Interviewer: The target is the GAF domain of cGMP-specific 3',5'-cyclic phosphodiesterase from Drosophila erecta: DIDVLCHKILVNVGLLTHADRGSLFLAKGTPTNKYLVAKLFDVTQKTALKDAVTRASAEEIIIPFGIGIAGMVAQTKQMINIKEAYKDARFNCEIDLKTGYKTNAILCMPICNYEGDIIGVAQIINKTNGGCFKGCMEFDEHDVEIFRRYLTFCGIGI

The starting minibinder, our first baseline, is: SAKERALELVLRLLRMITEGFRSGAFRRPSGVRRILREIRRVLRYVRRQKRRTSDPEAISFFTTLIDLVRYFIRFMTRRLRRVQ

Structure prediction before any mutation:
Amino acid sequence: DIDVLCHKILVNVGLLTHADRGSLFLAKGTPTNKYLVAKLFDVTQKTALKDAVTRASAEEIIIPFGIGIAGMVAQTKQMINIKEAYKDARFNCEIDLKTGYKTNAILCMPICNYEGDIIGVAQIINKTNGGCFKGCMEFDEHDVEIFRRYLTFCGIGI
Amino acid sequence: SAKERALELVLRLLRMITEGFRSGAFRRPSGVRRILREIRRVLRYVRRQKRRTSDPEAISFFTTLIDLVRYFIRFMTRRLRRVQ
Repeated sequence: DIDVLCHKILVNVGLLTHADRGSLFLAKGTPTNKYLVAKLFDVTQKTALKDAVTRASAEEIIIPFGIGIAGMVAQTKQMINIKEAYKDARFNCEIDLKTGYKTNAILCMPICNYEGDIIGVAQIINKTNGGCFKGCMEFDEHDVEIFRRYLTFCGIGI
Repeated sequence: SAKERALELVLRLLRMITEGFRSGAFRRPSGVRRILREIRRVLRYVRRQKRRTSDPEAISFFTTLIDLVRYFIRFMTRRLRRVQ
């Protein structure tokens, strides 16, 4: 089941990278009007699959390609790794404002099938104190490698 | 450490699975059986490490990896049925 796969991926990556939470979006639309739709939203290590799916549906998050961090990753197929989201012009703070959550570090990567087609985007946000210094920290090269390997598999399994 | 080795093995499995699909190795039952043997070897190792520790944090770490590796088994077993 795709939901089960995506949930296992986000939980694993979150644990291994010490990310506070993660989300996964699927690419939809036509070649001239592509967008992302949240599949799993705000998954933590304690988030059950049912709750993550419910959050994604309830929020009805749709992100046009090219808009925001996730939209840029979807459009360019290039990862974005930033330490301070609010200092990055690409960051869209609308979700933070709605939820009261403050995003600092973002590691966002494309999910591509083995043919190289964009099929989704995943992101993990806010490095916790379990992985390094307390406070806001950037996801490092080790985190990037873990995330990349998991998402490459995810792209095959979807 | 045992945690570092377990993670290395899982990352290697992910690489091997990706390469097997790209190379066409999993179009034949023999290729799928081969990767399943590797996945089972990693599962046995991580389960053994989980049993050998009483540290709750380590137990959680290994449990999370075991859950994913068991998913690999189900995923590739379904593939094996398709190519037989």

All structures and outcomes here are computed predictions, not measurements. What does the binder substitution R15D do?

Designer: Predicted affinity is lower. R15, on binder helix 1, sits near the target's R149, so an acid might be expected to relieve repulsion. But the model cannot place this variant reliably, leaving no contacts to explain the loss.

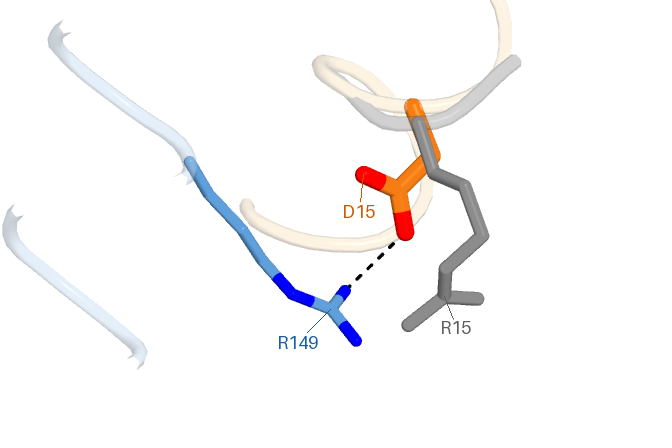
R15D near target R149, with the old side chain gray, the new one orange and target residues blue. Each close-up shows one of several predicted models, with close polar atoms joined by dashes; only those that persist from model to model count as bonds in the text.

Interviewer: What about I17E with S60W?

Designer: A predicted loss, again without a dependable pose. I17 rests against target F153, while S60, on helix 3, grazes target L15. Either a charge beside the aromatic ring or the bulky tryptophan could be responsible.

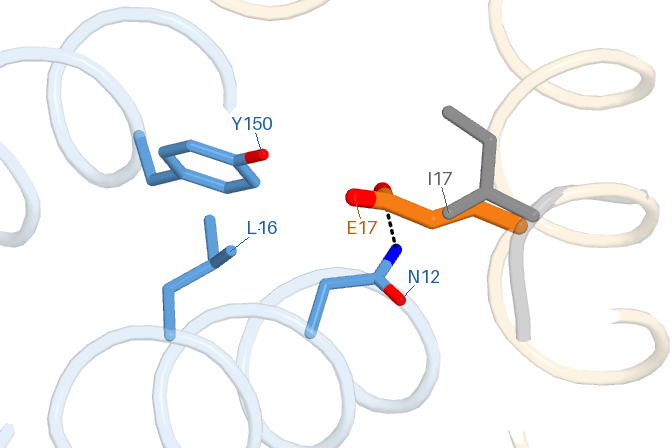
I17E, with the old binder laid onto the new pose and target N12, L16 and Y150 drawn.

Interviewer: And T64A with F75M?

Designer: That variant is less likely to bind, by the model. T64 touches target N12 and L15, with a backbone hydrogen bond to N12, and F75 lies against target F153 and G157. The new placement is uncertain, and neither substitution can be blamed individually.

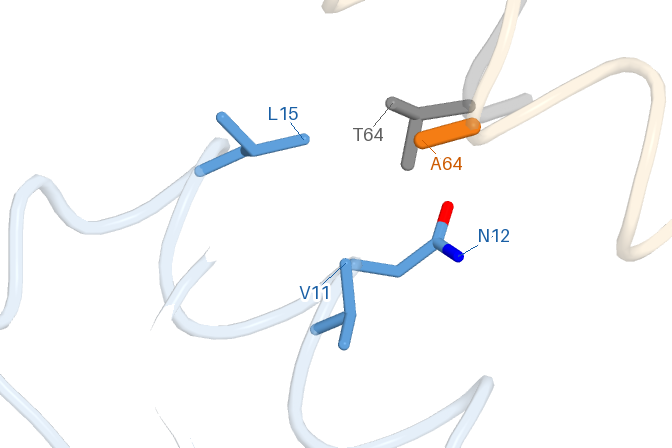
T64A with target V11, N12 and L15.

Interviewer: How does L65H fare?

Designer: It brings a predicted gain and becomes the baseline. Histidine contacts target L16 as leucine does, while binder D67 loses its salt bridge to target K8. The contacts don't explain the improvement.

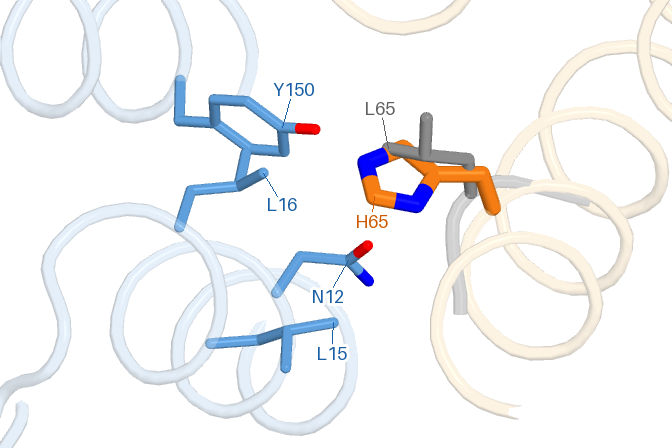
L65H with target N12, L15, L16 and Y150.

Interviewer: What happens with L7A and T64A together?

Designer: Predicted affinity is much higher, and both carry forward. L7 nestles against target L16, whereas alanine only brushes it. Position 64 trades packing against target N12 and L15 for a backbone hydrogen bond to N12. Smaller side chains may let the helices settle better, though this pair doesn't show which matters.

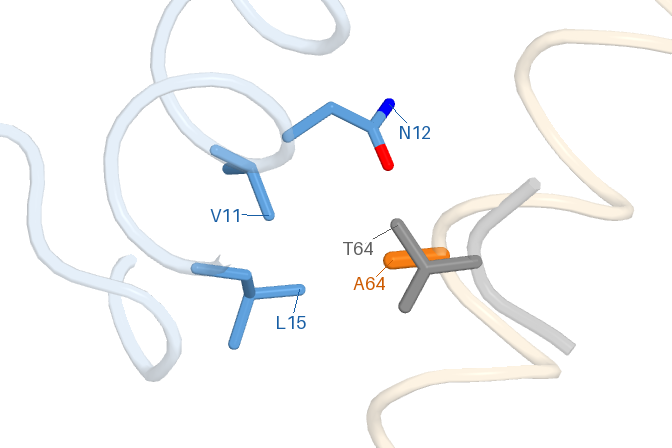
T64A with target V11, N12 and L15.

Interviewer: What does R15D do on this baseline?

Designer: It gives a predicted gain and is kept. Aspartate replaces the like-charge pairing with a salt bridge to target R149, although binder F75 loses touch with target G157. Since the same substitution hurts the starting design, its benefit probably depends on how the surrounding interface sits.

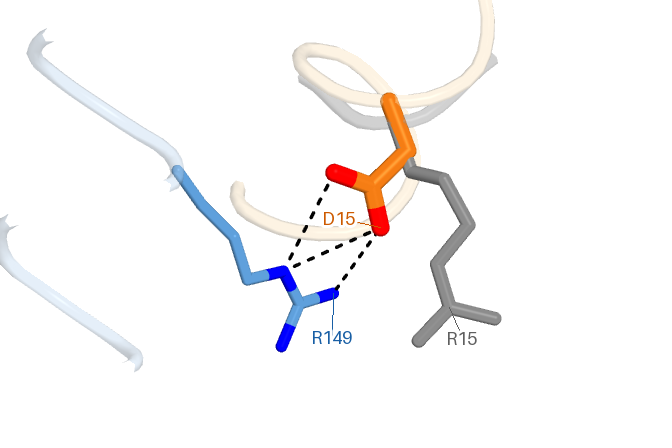
R15D beside target R149.

Interviewer: And F21Y?

Designer: Predicted affinity is about the same, so F21 stays. Either ring lies against target I156. Contacts shift elsewhere, including a new salt bridge from binder R78 to target D1, without a net benefit.

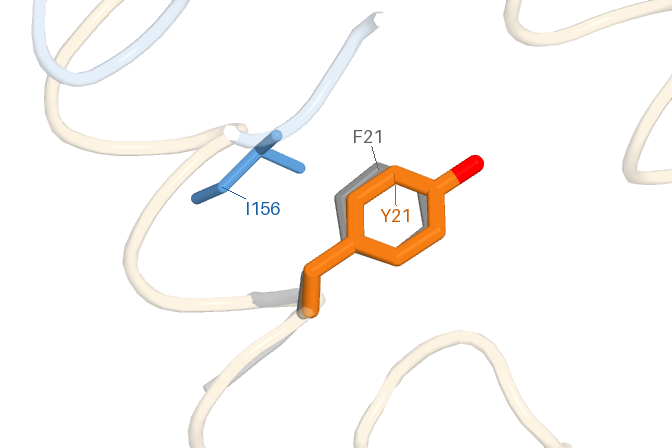
F21Y beside target I156.

Interviewer: What about L14M with H65L?

Designer: A large predicted loss, with no reliable placement. L14 sits against target Y150 and F153, and H65 lightly touches target N12, L16 and Y150. Methionine may fit the aromatic patch less well, or removing histidine may undo its earlier benefit.

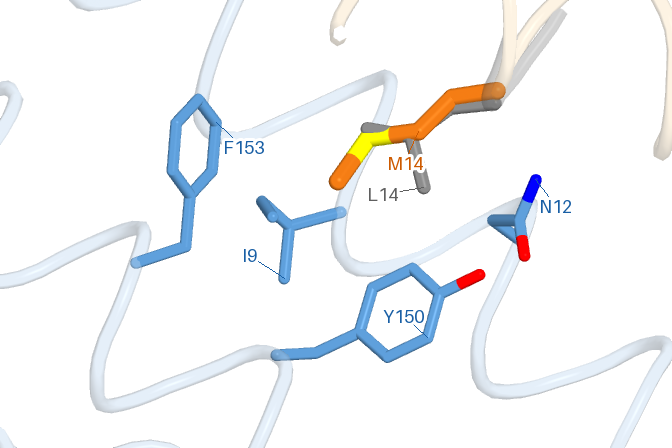
L14M, with the old binder laid onto the new pose and target I9, N12, Y150 and F153 drawn.

Interviewer: How about H65P with D67Q?

Designer: By the model, this variant is far less likely to bind. Proline keeps only a glancing contact with target N12, and position 67 skims target K8 either way. Binder A7, R22 and F61 also lose contacts. Proline lacks the backbone NH that a helix needs, so distortion of helix 3 is plausible, but D67Q may contribute.

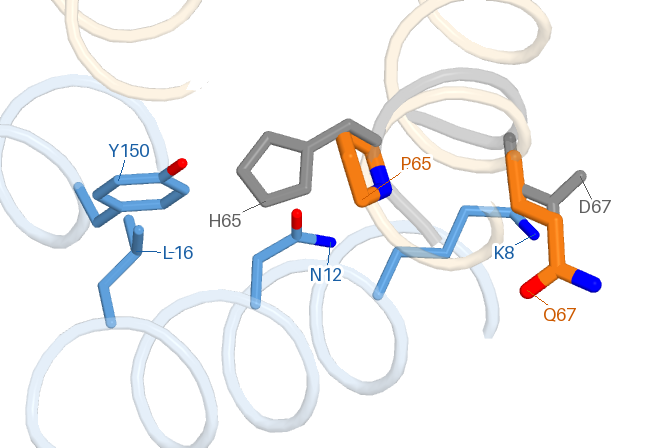
H65P and D67Q with target K8, N12, L16 and Y150.

Interviewer: What does F62Y do?

Designer: The prediction hardly moves, and F62 stays. Neither residue makes a consistent target contact. Binder E8 gains a salt bridge to target R149, while binder F61 and L68 each lose some packing.

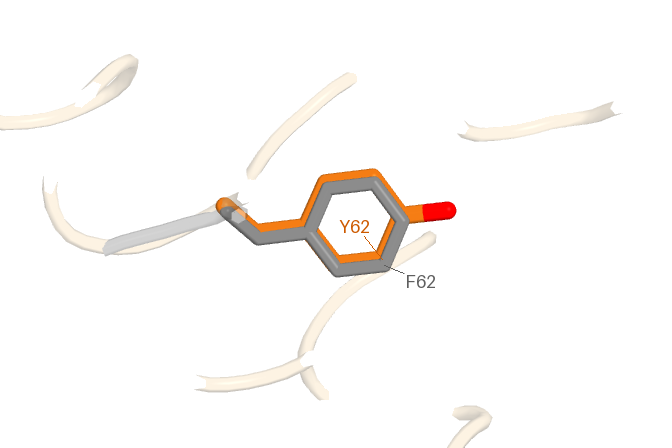
F62Y, with no target residue close enough to draw.

Interviewer: And S60A with F72L?

Designer: A slight predicted gain, so both join the baseline. Position 60 has no steady contact before or after, and leucine takes over phenylalanine's place against target F153. Binder E8 also pairs with target R149. The credit can't be divided between the substitutions.

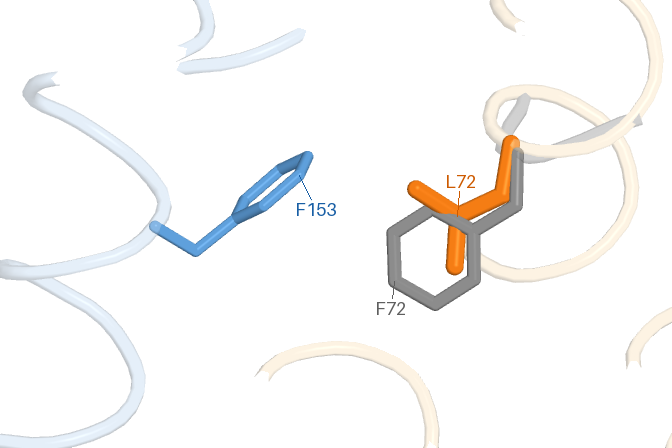
F72L beside target F153.

Interviewer: What comes of F21Y with Y71E?

Designer: Predicted affinity is essentially level, and neither is kept. Y21 retains the contact with target I156. Y71 spans target V4, L5 and K8, whereas glutamate keeps only V4 and approaches the target's negatively charged D1. Added packing by binder L68 and F75 may compensate.

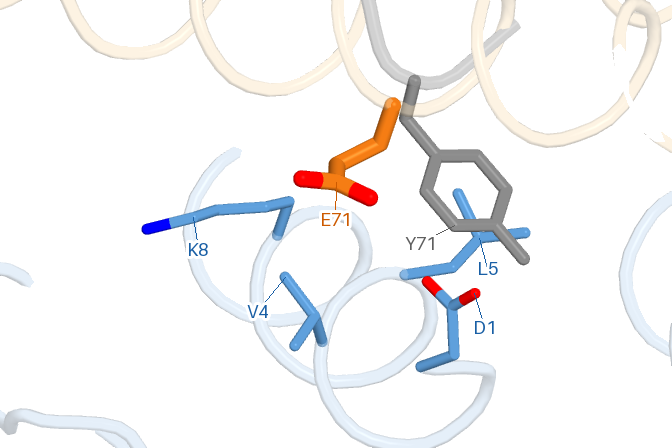
Y71E with target D1, V4, L5 and K8.

Interviewer: And F21Y with H65Q?

Designer: It is about as likely to bind, by the model, so the baseline stands. Y21 reaches target Y114 as well as I156. Glutamine exchanges histidine's contact with target L16 for a backbone hydrogen bond to target N12, suggesting that another polar residue can serve here.

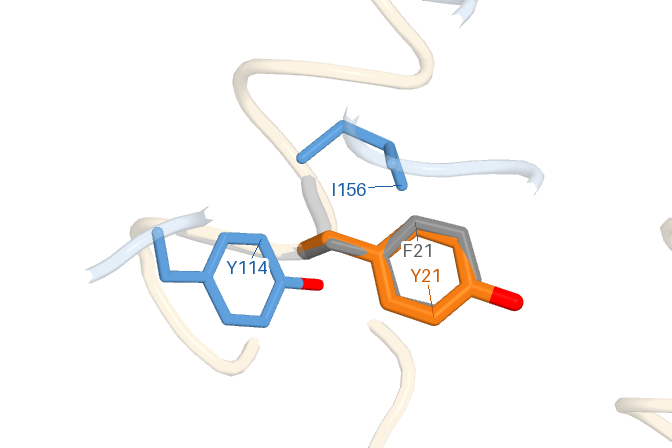
F21Y with target Y114 and I156.

Interviewer: What about H65L alone?

Designer: Predicted affinity is much lower. Histidine rests on target L16, but leucine only grazes target N12 and Y150. Binder A7 and F61 lose packing, and the salt bridge from binder E8 to target R149 disappears. Taken with the other variants here, this suggests that position 65 suits a polar, helix-compatible residue, perhaps because target N12 is so close.

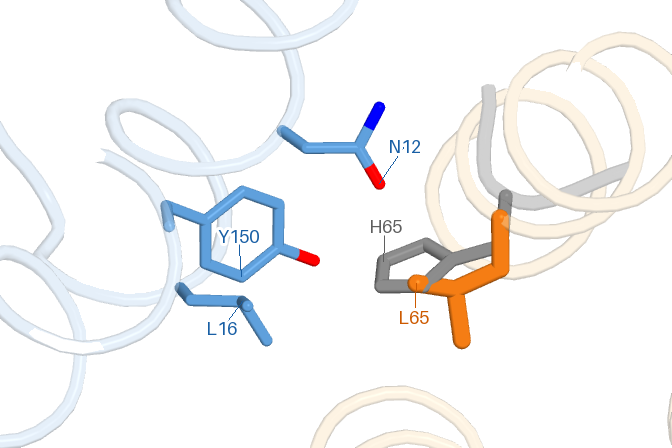
H65L with target N12, L16 and Y150.

Interviewer: And F21Y alone on this baseline?

Designer: No appreciable predicted change, so phenylalanine remains. The contact with target I156 persists, and binder R78 again pairs with target D1. The extra hydroxyl seems tolerated but unnecessary.

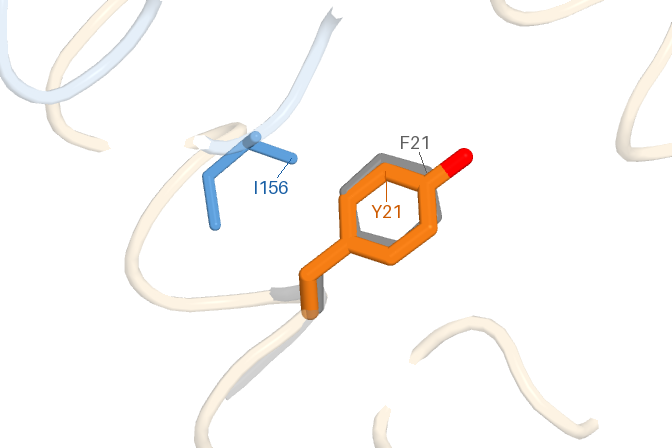
F21Y beside target I156.

Interviewer: What does A7L do?

Designer: It causes a large predicted loss. Alanine sits against target L16 in the baseline, while leucine leaves the model without a trustworthy pose. This isolates position 7 and suggests there is room for only a small side chain.

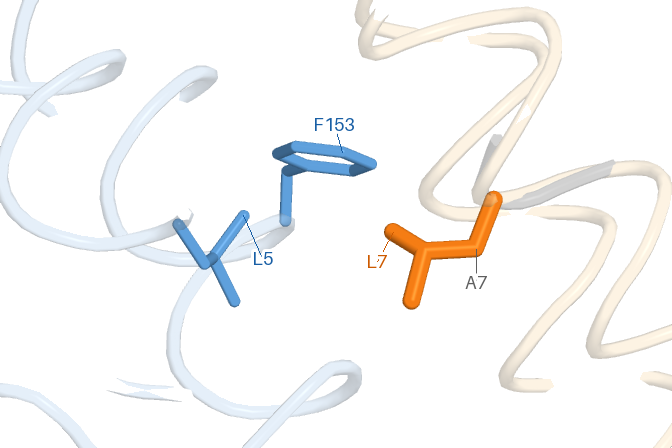
A7L, with the old binder laid onto the new pose and target L5 and F153 drawn.

Interviewer: How does L11D fare?

Designer: The model makes it far less likely to bind. Leucine lies against target R149 and Y150. With aspartate the binder adopts a different pose, forming a salt bridge to target K8. That ion pair apparently cannot replace the lost hydrophobic packing.

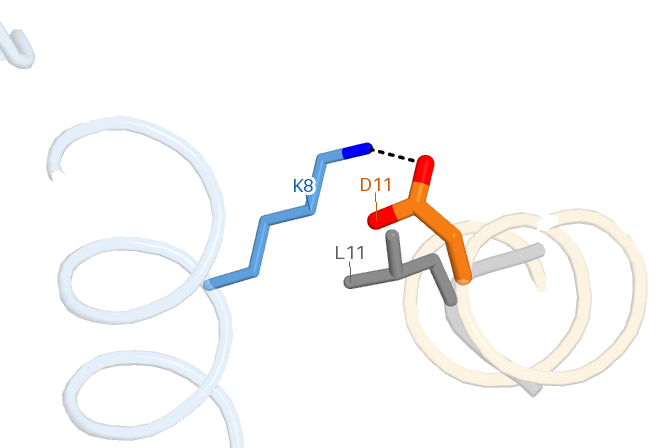
L11D, with the old binder laid onto the new pose and target K8 drawn.

Interviewer: Which design ranks highest overall?

Designer: The one carrying L7A, R15D, S60A, T64A, L65H and F72L, with predicted affinity far higher than at the start: SAKERAAELVLRLLDMITEGFRSGAFRRPSGVRRILREIRRVLRYVRRQKRRTSDPEAIAFFTAHIDLVRYLIRFMTRRLRRVQ

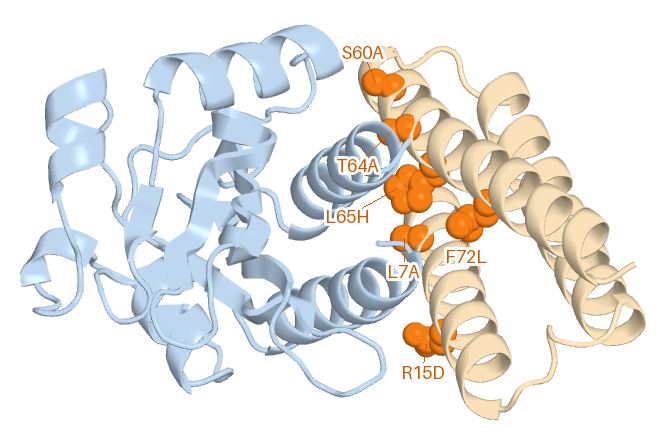
The final complex, with the target pale blue, the binder pale orange and side chains that differ from the start as orange spheres.

Interviewer: So what does this target want from a binder?

Designer: The predictions favor a largely hydrophobic face built from helices 1 and 3. Binder L11, L14, I17, L68 and L72 cover target Y150 and F153, while binder T18 and F21 meet target I156. Binder F61 covers target L15 and L16, and binder Y71 lies over target V4, L5 and K8. Several of these roles rest on modelled contacts alone.

Around that face, they favor a small residue at binder position 7 and a polar one, histidine or possibly glutamine, at 65. An acid at 15, facing target R149, helps once the surrounding interface fits. Either phenylalanine or tyrosine serves at 21 and 62. They disfavor leucine at 7 or 65, aspartate at 11 and, probably, proline within helix 3.